# Editing a nanobody against a biotin/lipoyl-binding carrier protein

The target was a biotin/lipoyl-binding carrier protein from Actinomycetes.

Target sequence: MAEEVRAEIPANVLRIEVEVGQEVKAGQTLVLLESMKMEIPAVPEEPGRVARIAVAAGDVIQEGDLIAVLE

Starting nanobody, numbered sequentially along the chain: QVQLQESGGGLVQAGGSLRLSCAASGNISSLLLVGWYRQAPGKERELVASILSDDFTLYADSVKGRFTISRDNAKNTVYLQMNSLKPEDTAVYYCAAIQSRGYFLLPQDPSSYDYWGQGTQVTVSS

This is the structural model for those sequences.
């Protein structure tokens, strides 16, 4: 069952910490973001394999935007 | 529920070192993030360092290169190694933890933390 990790507030993408195909655990940092000078790790709620990374470093994203898909 | 207890504070001369410990009563590996905050008199609490369950670390700019956060799951403890201490590092240091959050962790937002320790005093004399 797929998990879609989506932005919860507007943010800038600082860097991607994982690759497509990588197995990750719940709470593992997928993407590091920044909003209002605060660094924000984005993490999955469930373990899975990264099927897609929908963002790139330097992107500006909005609440609801897809960040990553885990299978 | 998790309880956090800090230890290792004390009086040290500028340039010296201290190692703080944060012992957890629950399983520390179930926490998404453990952070160290500090509060000097008359100031707001500020994040010093944080460590995520995957060992990802974040540091305040003022301590980068001098402080190191680490975790020992077997001892259920998070450490803050503080080197090259300065008088402006004088503060009460608090251990805090985030157990559950949506997809975004907010280590620099004190209201996002579920558990707080009682604090340990660090005093750096000139």
């Amino acid at each position: 069952m797929a998990e879609e990790v989506r932005a919860e507030i507007p943010a800038n993408v600082l860097r991607i910490e994982v690759e497509v195909g990588q197995e990750v655990k719940a709470g593992q940092t997928l993407v590091l973001l920044e909003s209002m000078k605060m660094e924000i790790p984005a993490v999955p709620e469930e373990p899975g394999r990264v099927a897609r990374i929908a963002v790139a470093a330097g992107d500006v994203i909005q609440e609801g935007d897809l960040i990553a898909v885990l299978e | 529920q998790v309880q956090l207890q800090e230890s290792g504070g004390g009086l040290v001369q500028a340039g010296g070192s201290l190692r703080l410990s944060c012992a957890a009563s629950g399983n520390i590996s179930s926490l998404l993030l453990v952070g160290w905050y500090r509060q000097a008199p008359g100031k707001e609490r500020e994040l010093v360092a944080s460590i995520l369950s995957d060992d990802f670390t974040l540091y305040a700019d003022s301590v980068k290169g001098r402080f190191t956060i680490s975790r020992d799951n077997a001892k259920n403890t998070v450490y803050l190694q503080m080197n090259s201490l300065k008088p402006e590092d004088t503060a009460v240091y608090y251990c805090a933890a985030i157990q559950s959050r949506g997809y975004f962790l907010l280590p620099q937002d004190p209201s996002s933390y579920d558990y707080w320790g009682q604090g340990t005093q660090v005093t750096v004399s000139s």

All structures and binding effects here were computed, and experiments would be needed to confirm them.

## Leu105Ile

We begin in the binder's CDR3, where Leu105Ile ranked higher than the starting design. Leucine had formed a backbone-to-backbone hydrogen bond with target Pro41 and packed against Pro41 and Val43. Isoleucine kept the bond and the Val43 contact but eased away from the proline ring. The contacts do not explain the gain, though a β-branched residue may favor an extended backbone beside the target's strand. This variant became the template, the best design so far, on which further edits were made.

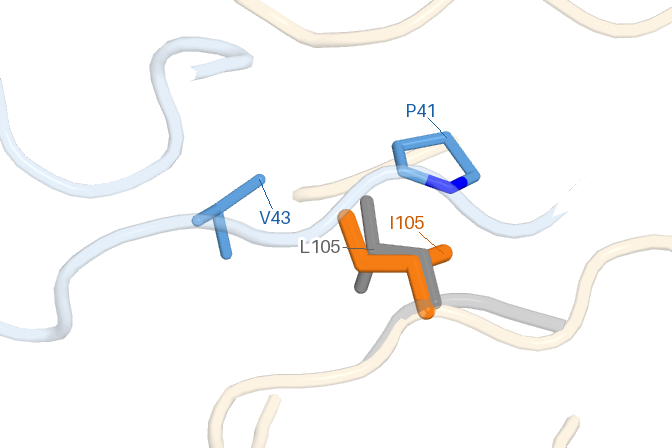
Leu105Ile beside target Pro41 and Val43, with the old side chain in gray, the new one in orange and target residues in blue. Here and below, any dashes link polar atoms that lie close in one sampled model; the text follows the consensus of the predictions, so the two can differ.

## Leu58His

With Leu58His in CDR2, predicted affinity fell. Leucine had rested against target Glu39 and Pro41. Histidine kept touching Glu39 and hydrogen-bonded to it, but let go of Pro41. Elsewhere, binder Tyr103 began packing on target Glu8. The new polar bond was apparently a poor trade for nonpolar cover over the proline, and the template kept its leucine.

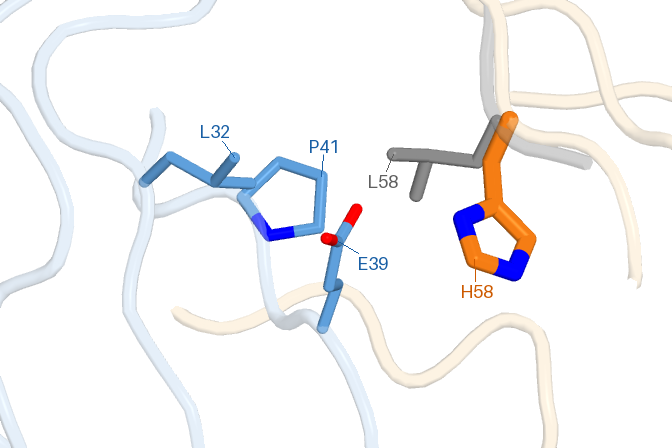
Leu58His with target Leu32, Glu39 and Pro41.

## Tyr103Glu

The CDR3 edit Tyr103Glu ranked far lower. Tyrosine had packed on target Glu3, Val5 and Glu45 and hydrogen-bonded to the Glu4 backbone, while its own backbone bonded to Glu8 and Val43. Glutamate retained only the Val5, Glu45 and Val43 contacts, and binder Phe104 lost its bond to target Glu8 and its packing on Ile9. Notice the surroundings: the new negative charge sat close to target Glu3, Glu8 and Glu45, making repulsion the likely cause. The edit was dropped.

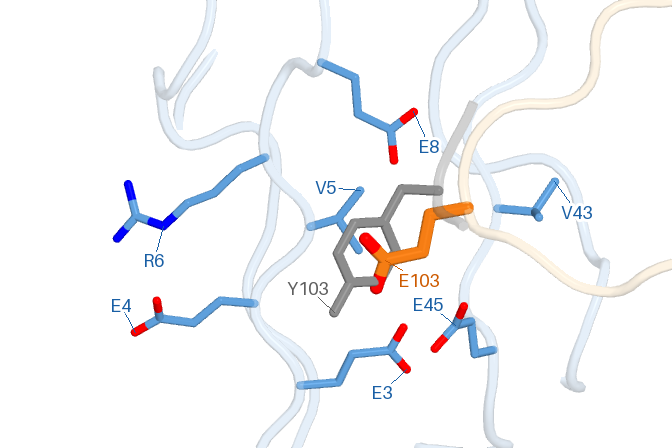
Tyr103Glu among target Glu3, Val5, Glu8, Val43 and Glu45.

## Leu32Met

In the binder's CDR1, Leu32Met left the ranking essentially unchanged. Leucine had only grazed target Gly27, whereas the longer, more flexible methionine packed against it. A glycine offers little surface to bury, which may be why closer contact brought no clear benefit. The template stayed as it was.

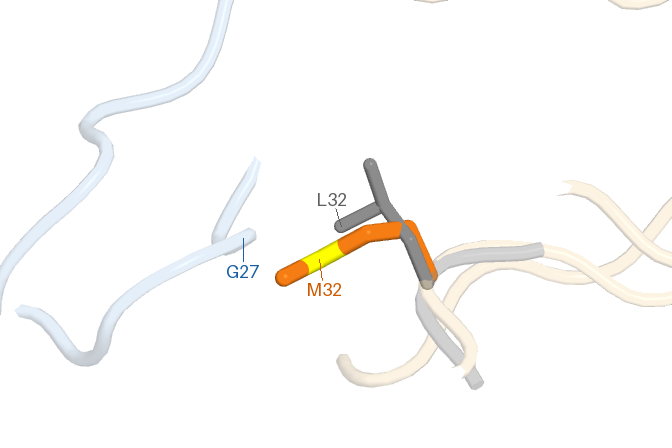
Leu32Met next to target Gly27.

## Asp54Trp

Predicted affinity fell sharply with Asp54Trp in CDR2. Aspartate had packed on target Gln28 and hydrogen-bonded to both the side chain and the backbone of Thr29. The tryptophan variant could not be placed on the target with confidence, so we have no new contacts to read. A bulky indole presumably could not reproduce the bonds of a compact carboxylate, and Asp54 remained.

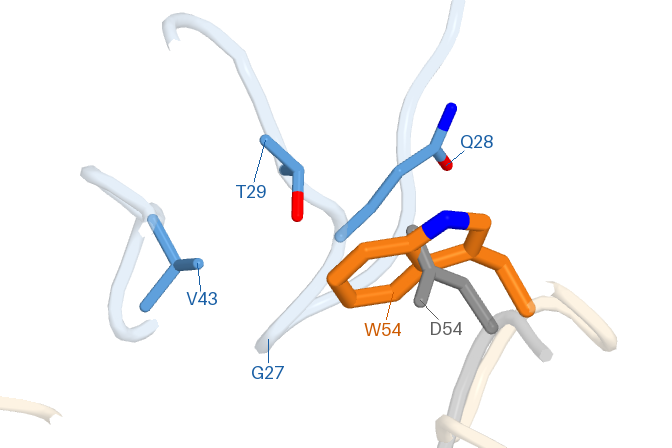
Asp54Trp with target Gly27, Gln28, Thr29 and Val43.

## Tyr103Arg

Back in CDR3, Tyr103Arg raised the predicted affinity. Like tyrosine, arginine packed on target Glu3, Val5 and Glu45 and kept the backbone bond to Val43, but it also formed salt bridges with Glu3 and Glu45. There was a price: the bonds to target Glu4 and Glu8 disappeared, and binder Phe104 lost its packing on Ala7 and Ile9 and its own bond to Glu8. Pairing the guanidinium group with this acidic patch seems to have outweighed those losses. The template now carried Arg103 and Ile105.

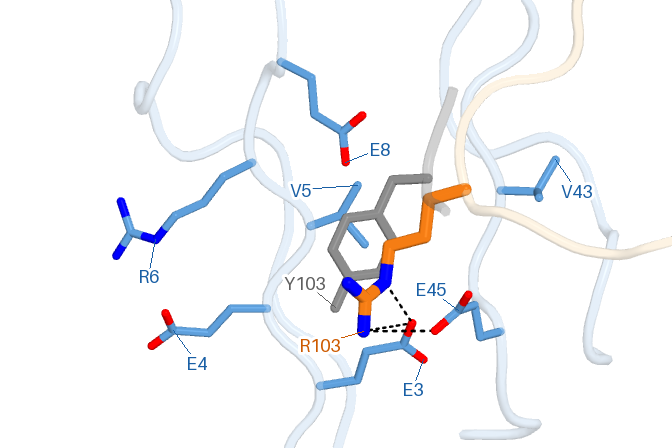
Tyr103Arg among target Glu3, Glu4, Val5, Glu8, Val43 and Glu45.

## Ile105Tyr

Ile105Tyr ranked far below that template. By this point the binder's isoleucine packed on both target Pro41 and Val43, while still bonding to the Pro41 backbone. With tyrosine, no reliable binding geometry emerged. One reading is that the ring was too large for a position held so close to the target's strand. Isoleucine was retained.

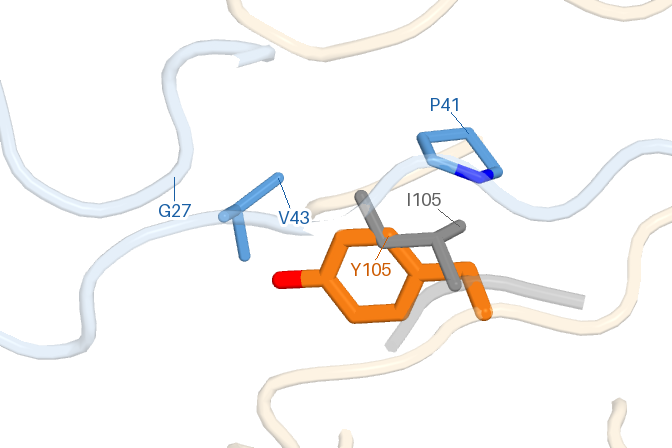
Ile105Tyr with target Gly27, Pro41 and Val43.

## Pro107Leu

Further along CDR3, Pro107Leu caused a large fall in predicted affinity. The binder's proline had packed against target Pro41, and with leucine the position of the nanobody became uncertain. Leucine is nonpolar too, but it lacks the ring that restrains the backbone. Proline may therefore have shaped the loop as well as touching the target, and it stayed in the template.

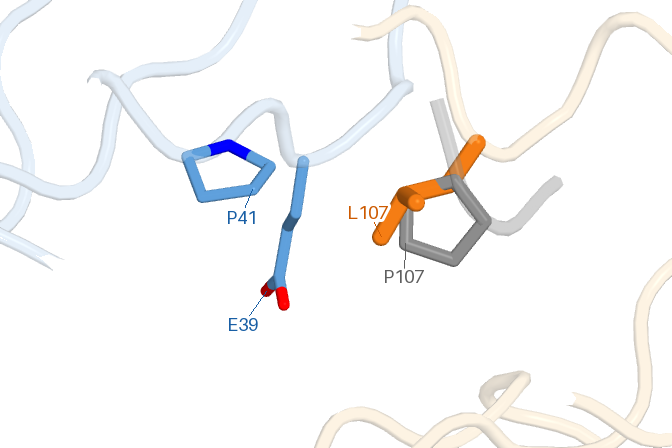
Pro107Leu near target Glu39 and Pro41.

## Arg103Lys

The variant with Arg103Lys ranked much lower. Lysine preserved arginine's packing on target Glu3, Val5 and Glu45, the backbone bond to Val43 and the salt bridge with Glu3. It gained a hydrogen bond to the Glu4 backbone but lost the salt bridge with Glu45. A compact ammonium group may span separate carboxylates less well than a broad guanidinium, although that hardly accounts for so large a drop. Positive charge alone was evidently insufficient, and arginine was kept.

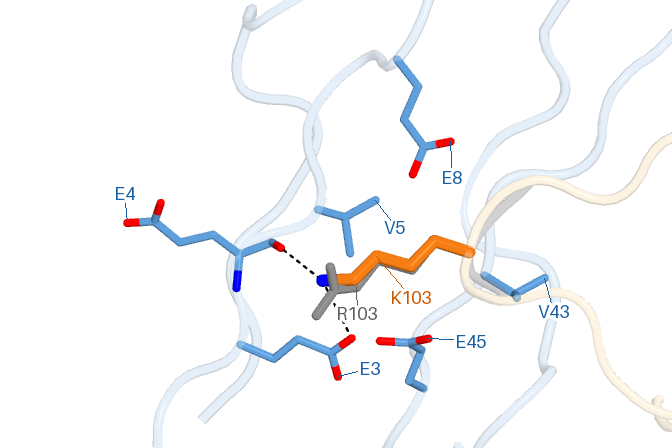
Arg103Lys with target Glu3, Glu4, Val5, Val43 and Glu45.

## Ile105Phe

For Ile105Phe, predicted affinity fell steeply. Isoleucine's fit against target Pro41 and Val43 gave way to a complex that could not be modelled with confidence. Since phenylalanine behaved like tyrosine while lacking its hydroxyl, the aromatic ring was the likelier problem. The template kept its smaller aliphatic side chain.

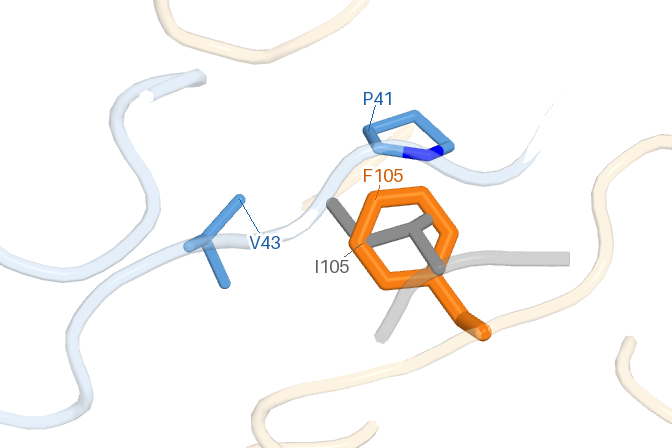
Ile105Phe beside target Pro41 and Val43.

## Leu58His with Arg103 in place

Made on the template containing Arg103, Leu58His ranked far lower. Here the binder's leucine packed on the target's Leu32 as well as Glu39 and Pro41. Histidine again touched and hydrogen-bonded to Glu39 alone. The penalty was larger than before, perhaps because leucine now had more nonpolar contact to lose. Again the edit was discarded.

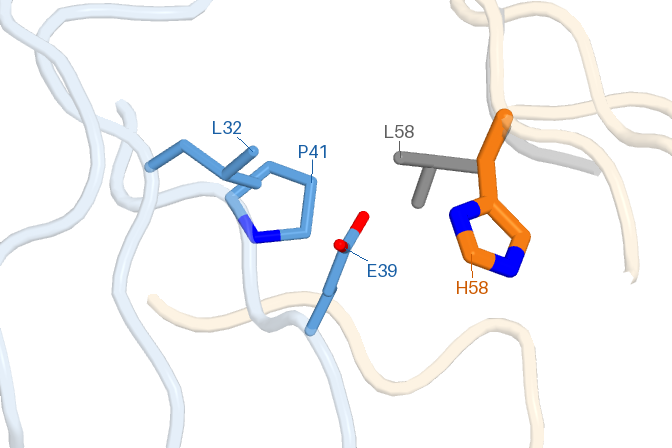
Leu58His in the Arg103 template, with target Leu32, Glu39 and Pro41.

## Arg103Gly

Removing the side chain with Arg103Gly lowered the predicted affinity. Arginine's packing and salt bridges vanished, leaving only the backbone bond to target Val43. Binder Phe104 recovered its contacts with target Ala7, Glu8 and Ile9, while binder Leu58 lost the target's Leu32 and binder Ile105 lost its packing on Pro41.

The recovery at Phe104 may have cushioned the loss. Glycine cost less than lysine had, so the missing Glu45 salt bridge cannot be the whole explanation for lysine. Arg103 stayed.

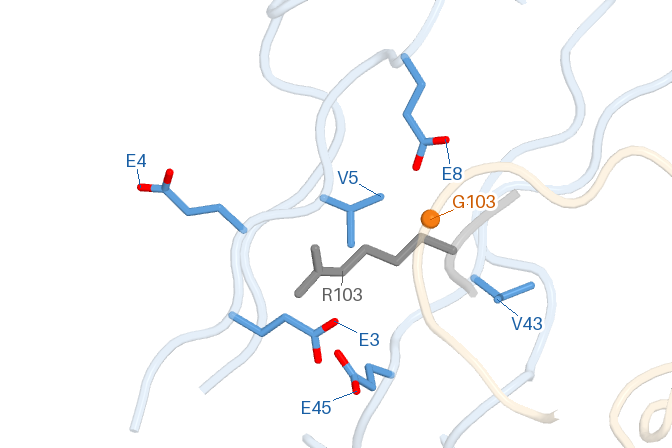
Arg103Gly with target Glu3, Val5, Glu8, Val43 and Glu45.

## Leu32Arg

In CDR1, Leu32Arg ranked higher. In this template the binder's leucine had packed on target Gly27. Arginine only brushed Gly27 and Val43, and binder Leu106 lost its contact with target Ile40. These contacts do not explain the improvement. Long-range attraction to an acidic target is conceivable, but no salt bridge appeared. The edit joined Arg103 and Ile105 in the template.

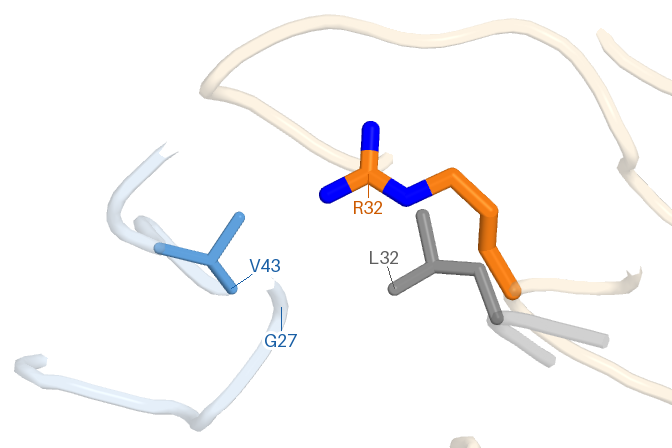
Leu32Arg near target Gly27 and Val43.

## Arg103Phe

Predicted affinity fell with Arg103Phe. Phenylalanine kept the packing on target Glu3, Val5 and Glu45 and the Val43 bond, reached Arg6 and Glu8, and bonded to Glu8 through its backbone. It could not make arginine's salt bridges.

Nearby, binder Arg101 formed a salt bridge with target Glu45, binder Gly102 bonded to the same glutamate, and binder Phe104 regained target Ala7. Meanwhile, binder Leu58 lost the target's Leu32, and binder Ile105 stopped packing on Pro41. The broader contact apparently did not replace arginine's particular fit, and the template was unchanged.

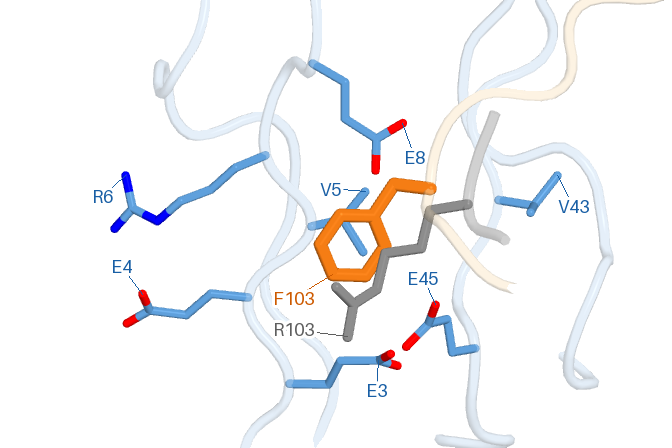
Arg103Phe among target Glu3, Val5, Arg6, Glu8, Val43 and Glu45.

## Asp54Gly

Asp54Gly placed the variant far lower in the ranking. Glycine had no side chain to pack on target Gln28 or bond to Thr29, and the modelled complex became unreliable. With both a very large and a very small replacement faring badly, bulk alone seemed an unlikely explanation. Aspartate's hydrogen bonds probably helped anchor CDR2, and it was retained.

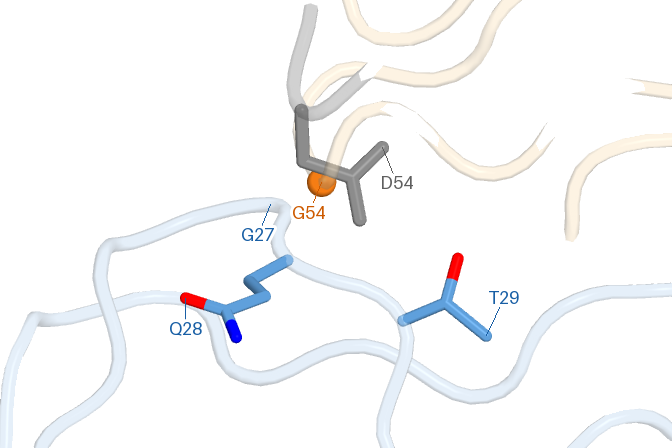
Asp54Gly with target Gly27, Gln28 and Thr29.

## Arg32Lys

With Arg32Lys, the ranking went down. The binder's arginine had lightly touched target Gly27 and Val43, whereas lysine made no lasting contact, although binder Phe104 regained target Ala7. Since both residues are positive, charge alone did not explain the preference. Arginine's reach or shape may have mattered, but such faint contacts leave that open. Arg32 stayed.

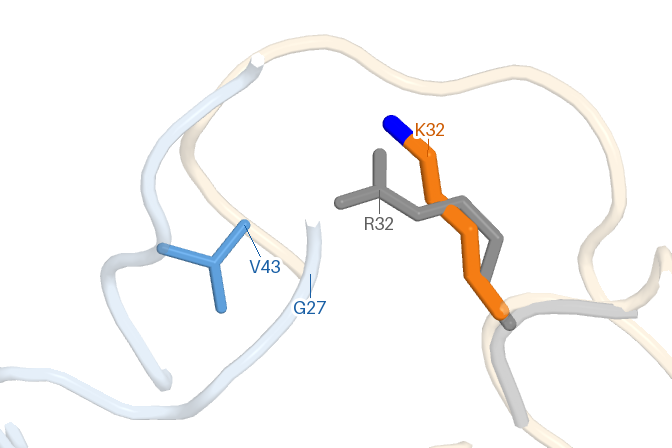
Arg32Lys near target Gly27 and Val43.

## Leu58Arg

A large fall in predicted affinity followed Leu58Arg in CDR2. Leucine had packed on target Leu32, Glu39 and Pro41, and the arginine variant yielded no trustworthy placement. Although Glu39 offered an opposite charge, the histidine variants had already suggested that this site valued nonpolar packing over a polar partner for that glutamate. Leucine remained.

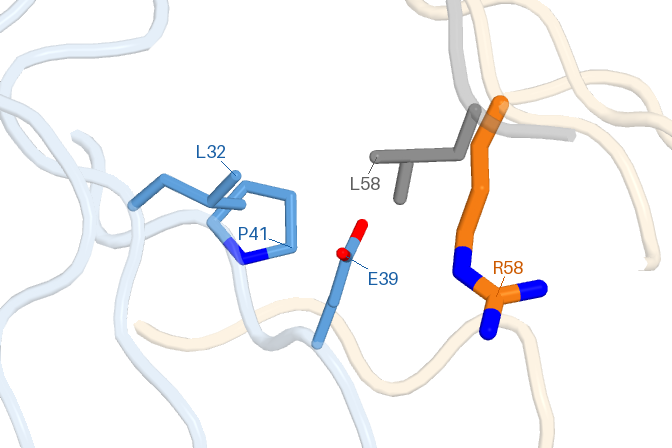
Leu58Arg with target Leu32, Glu39 and Pro41.

## Phe104Arg

The CDR3 edit Phe104Arg ranked far below the template. Phenylalanine had nestled against target Glu8, Leu33, Ile40, Ala42 and Ile67, a mostly hydrophobic pocket. With arginine, the binding mode could not be confidently predicted. Burying a charge among those side chains would probably be costly, even with Glu8 nearby, and the edit was not adopted.

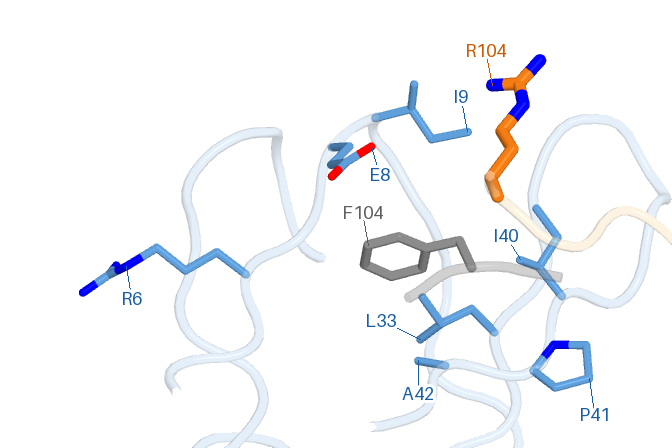
Phe104Arg laid onto the earlier design's pose, with target Glu8, Ile9, Leu33, Ile40, Pro41 and Ala42.

## The resulting design

The best design overall combined Leu32Arg, Tyr103Arg and Leu105Ile. It ranked far higher than the starting nanobody, and its interface was predicted with confidence.

Final sequence: QVQLQESGGGLVQAGGSLRLSCAASGNISSLRLVGWYRQAPGKERELVASILSDDFTLYADSVKGRFTISRDNAKNTVYLQMNSLKPEDTAVYYCAAIQSRGRFILPQDPSSYDYWGQGTQVTVSS

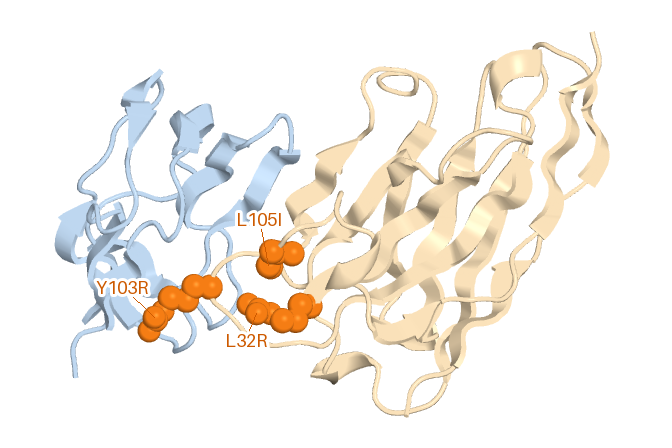
The whole final complex, with the target in pale blue, the binder in pale orange and the side chains that differ from the start as orange spheres.

## What this target wants from a binder

In CDR3, the predictions favored arginine at binder position 103, bridging target Glu3 and Glu45, and phenylalanine at 104, filling the pocket around target Leu33, Ile40, Ala42 and Ile67. They favored isoleucine at 105 and proline at 107, both against target Pro41. Backbone bonds from binder positions 103 and 105 tied the loop to target Val43 and Pro41.

In CDR2, they favored aspartate at 54 for hydrogen bonding to target Thr29, and leucine at 58 for covering target Leu32 and Pro41. Binder Leu52, Phe56 and Gln108 also made contacts, but were never varied. In CDR1, arginine was preferred at 32, for reasons that remained unclear.

The predictions argued against glutamate at binder position 103, aromatic rings at 105, histidine or arginine at 58, arginine at 104, and the tested replacements of Asp54 and Pro107. Lysine did not stand in for arginine at either 32 or 103. On this acidic target, the predictions favored positive charge only in the right shape and place, with the nonpolar contacts preserved.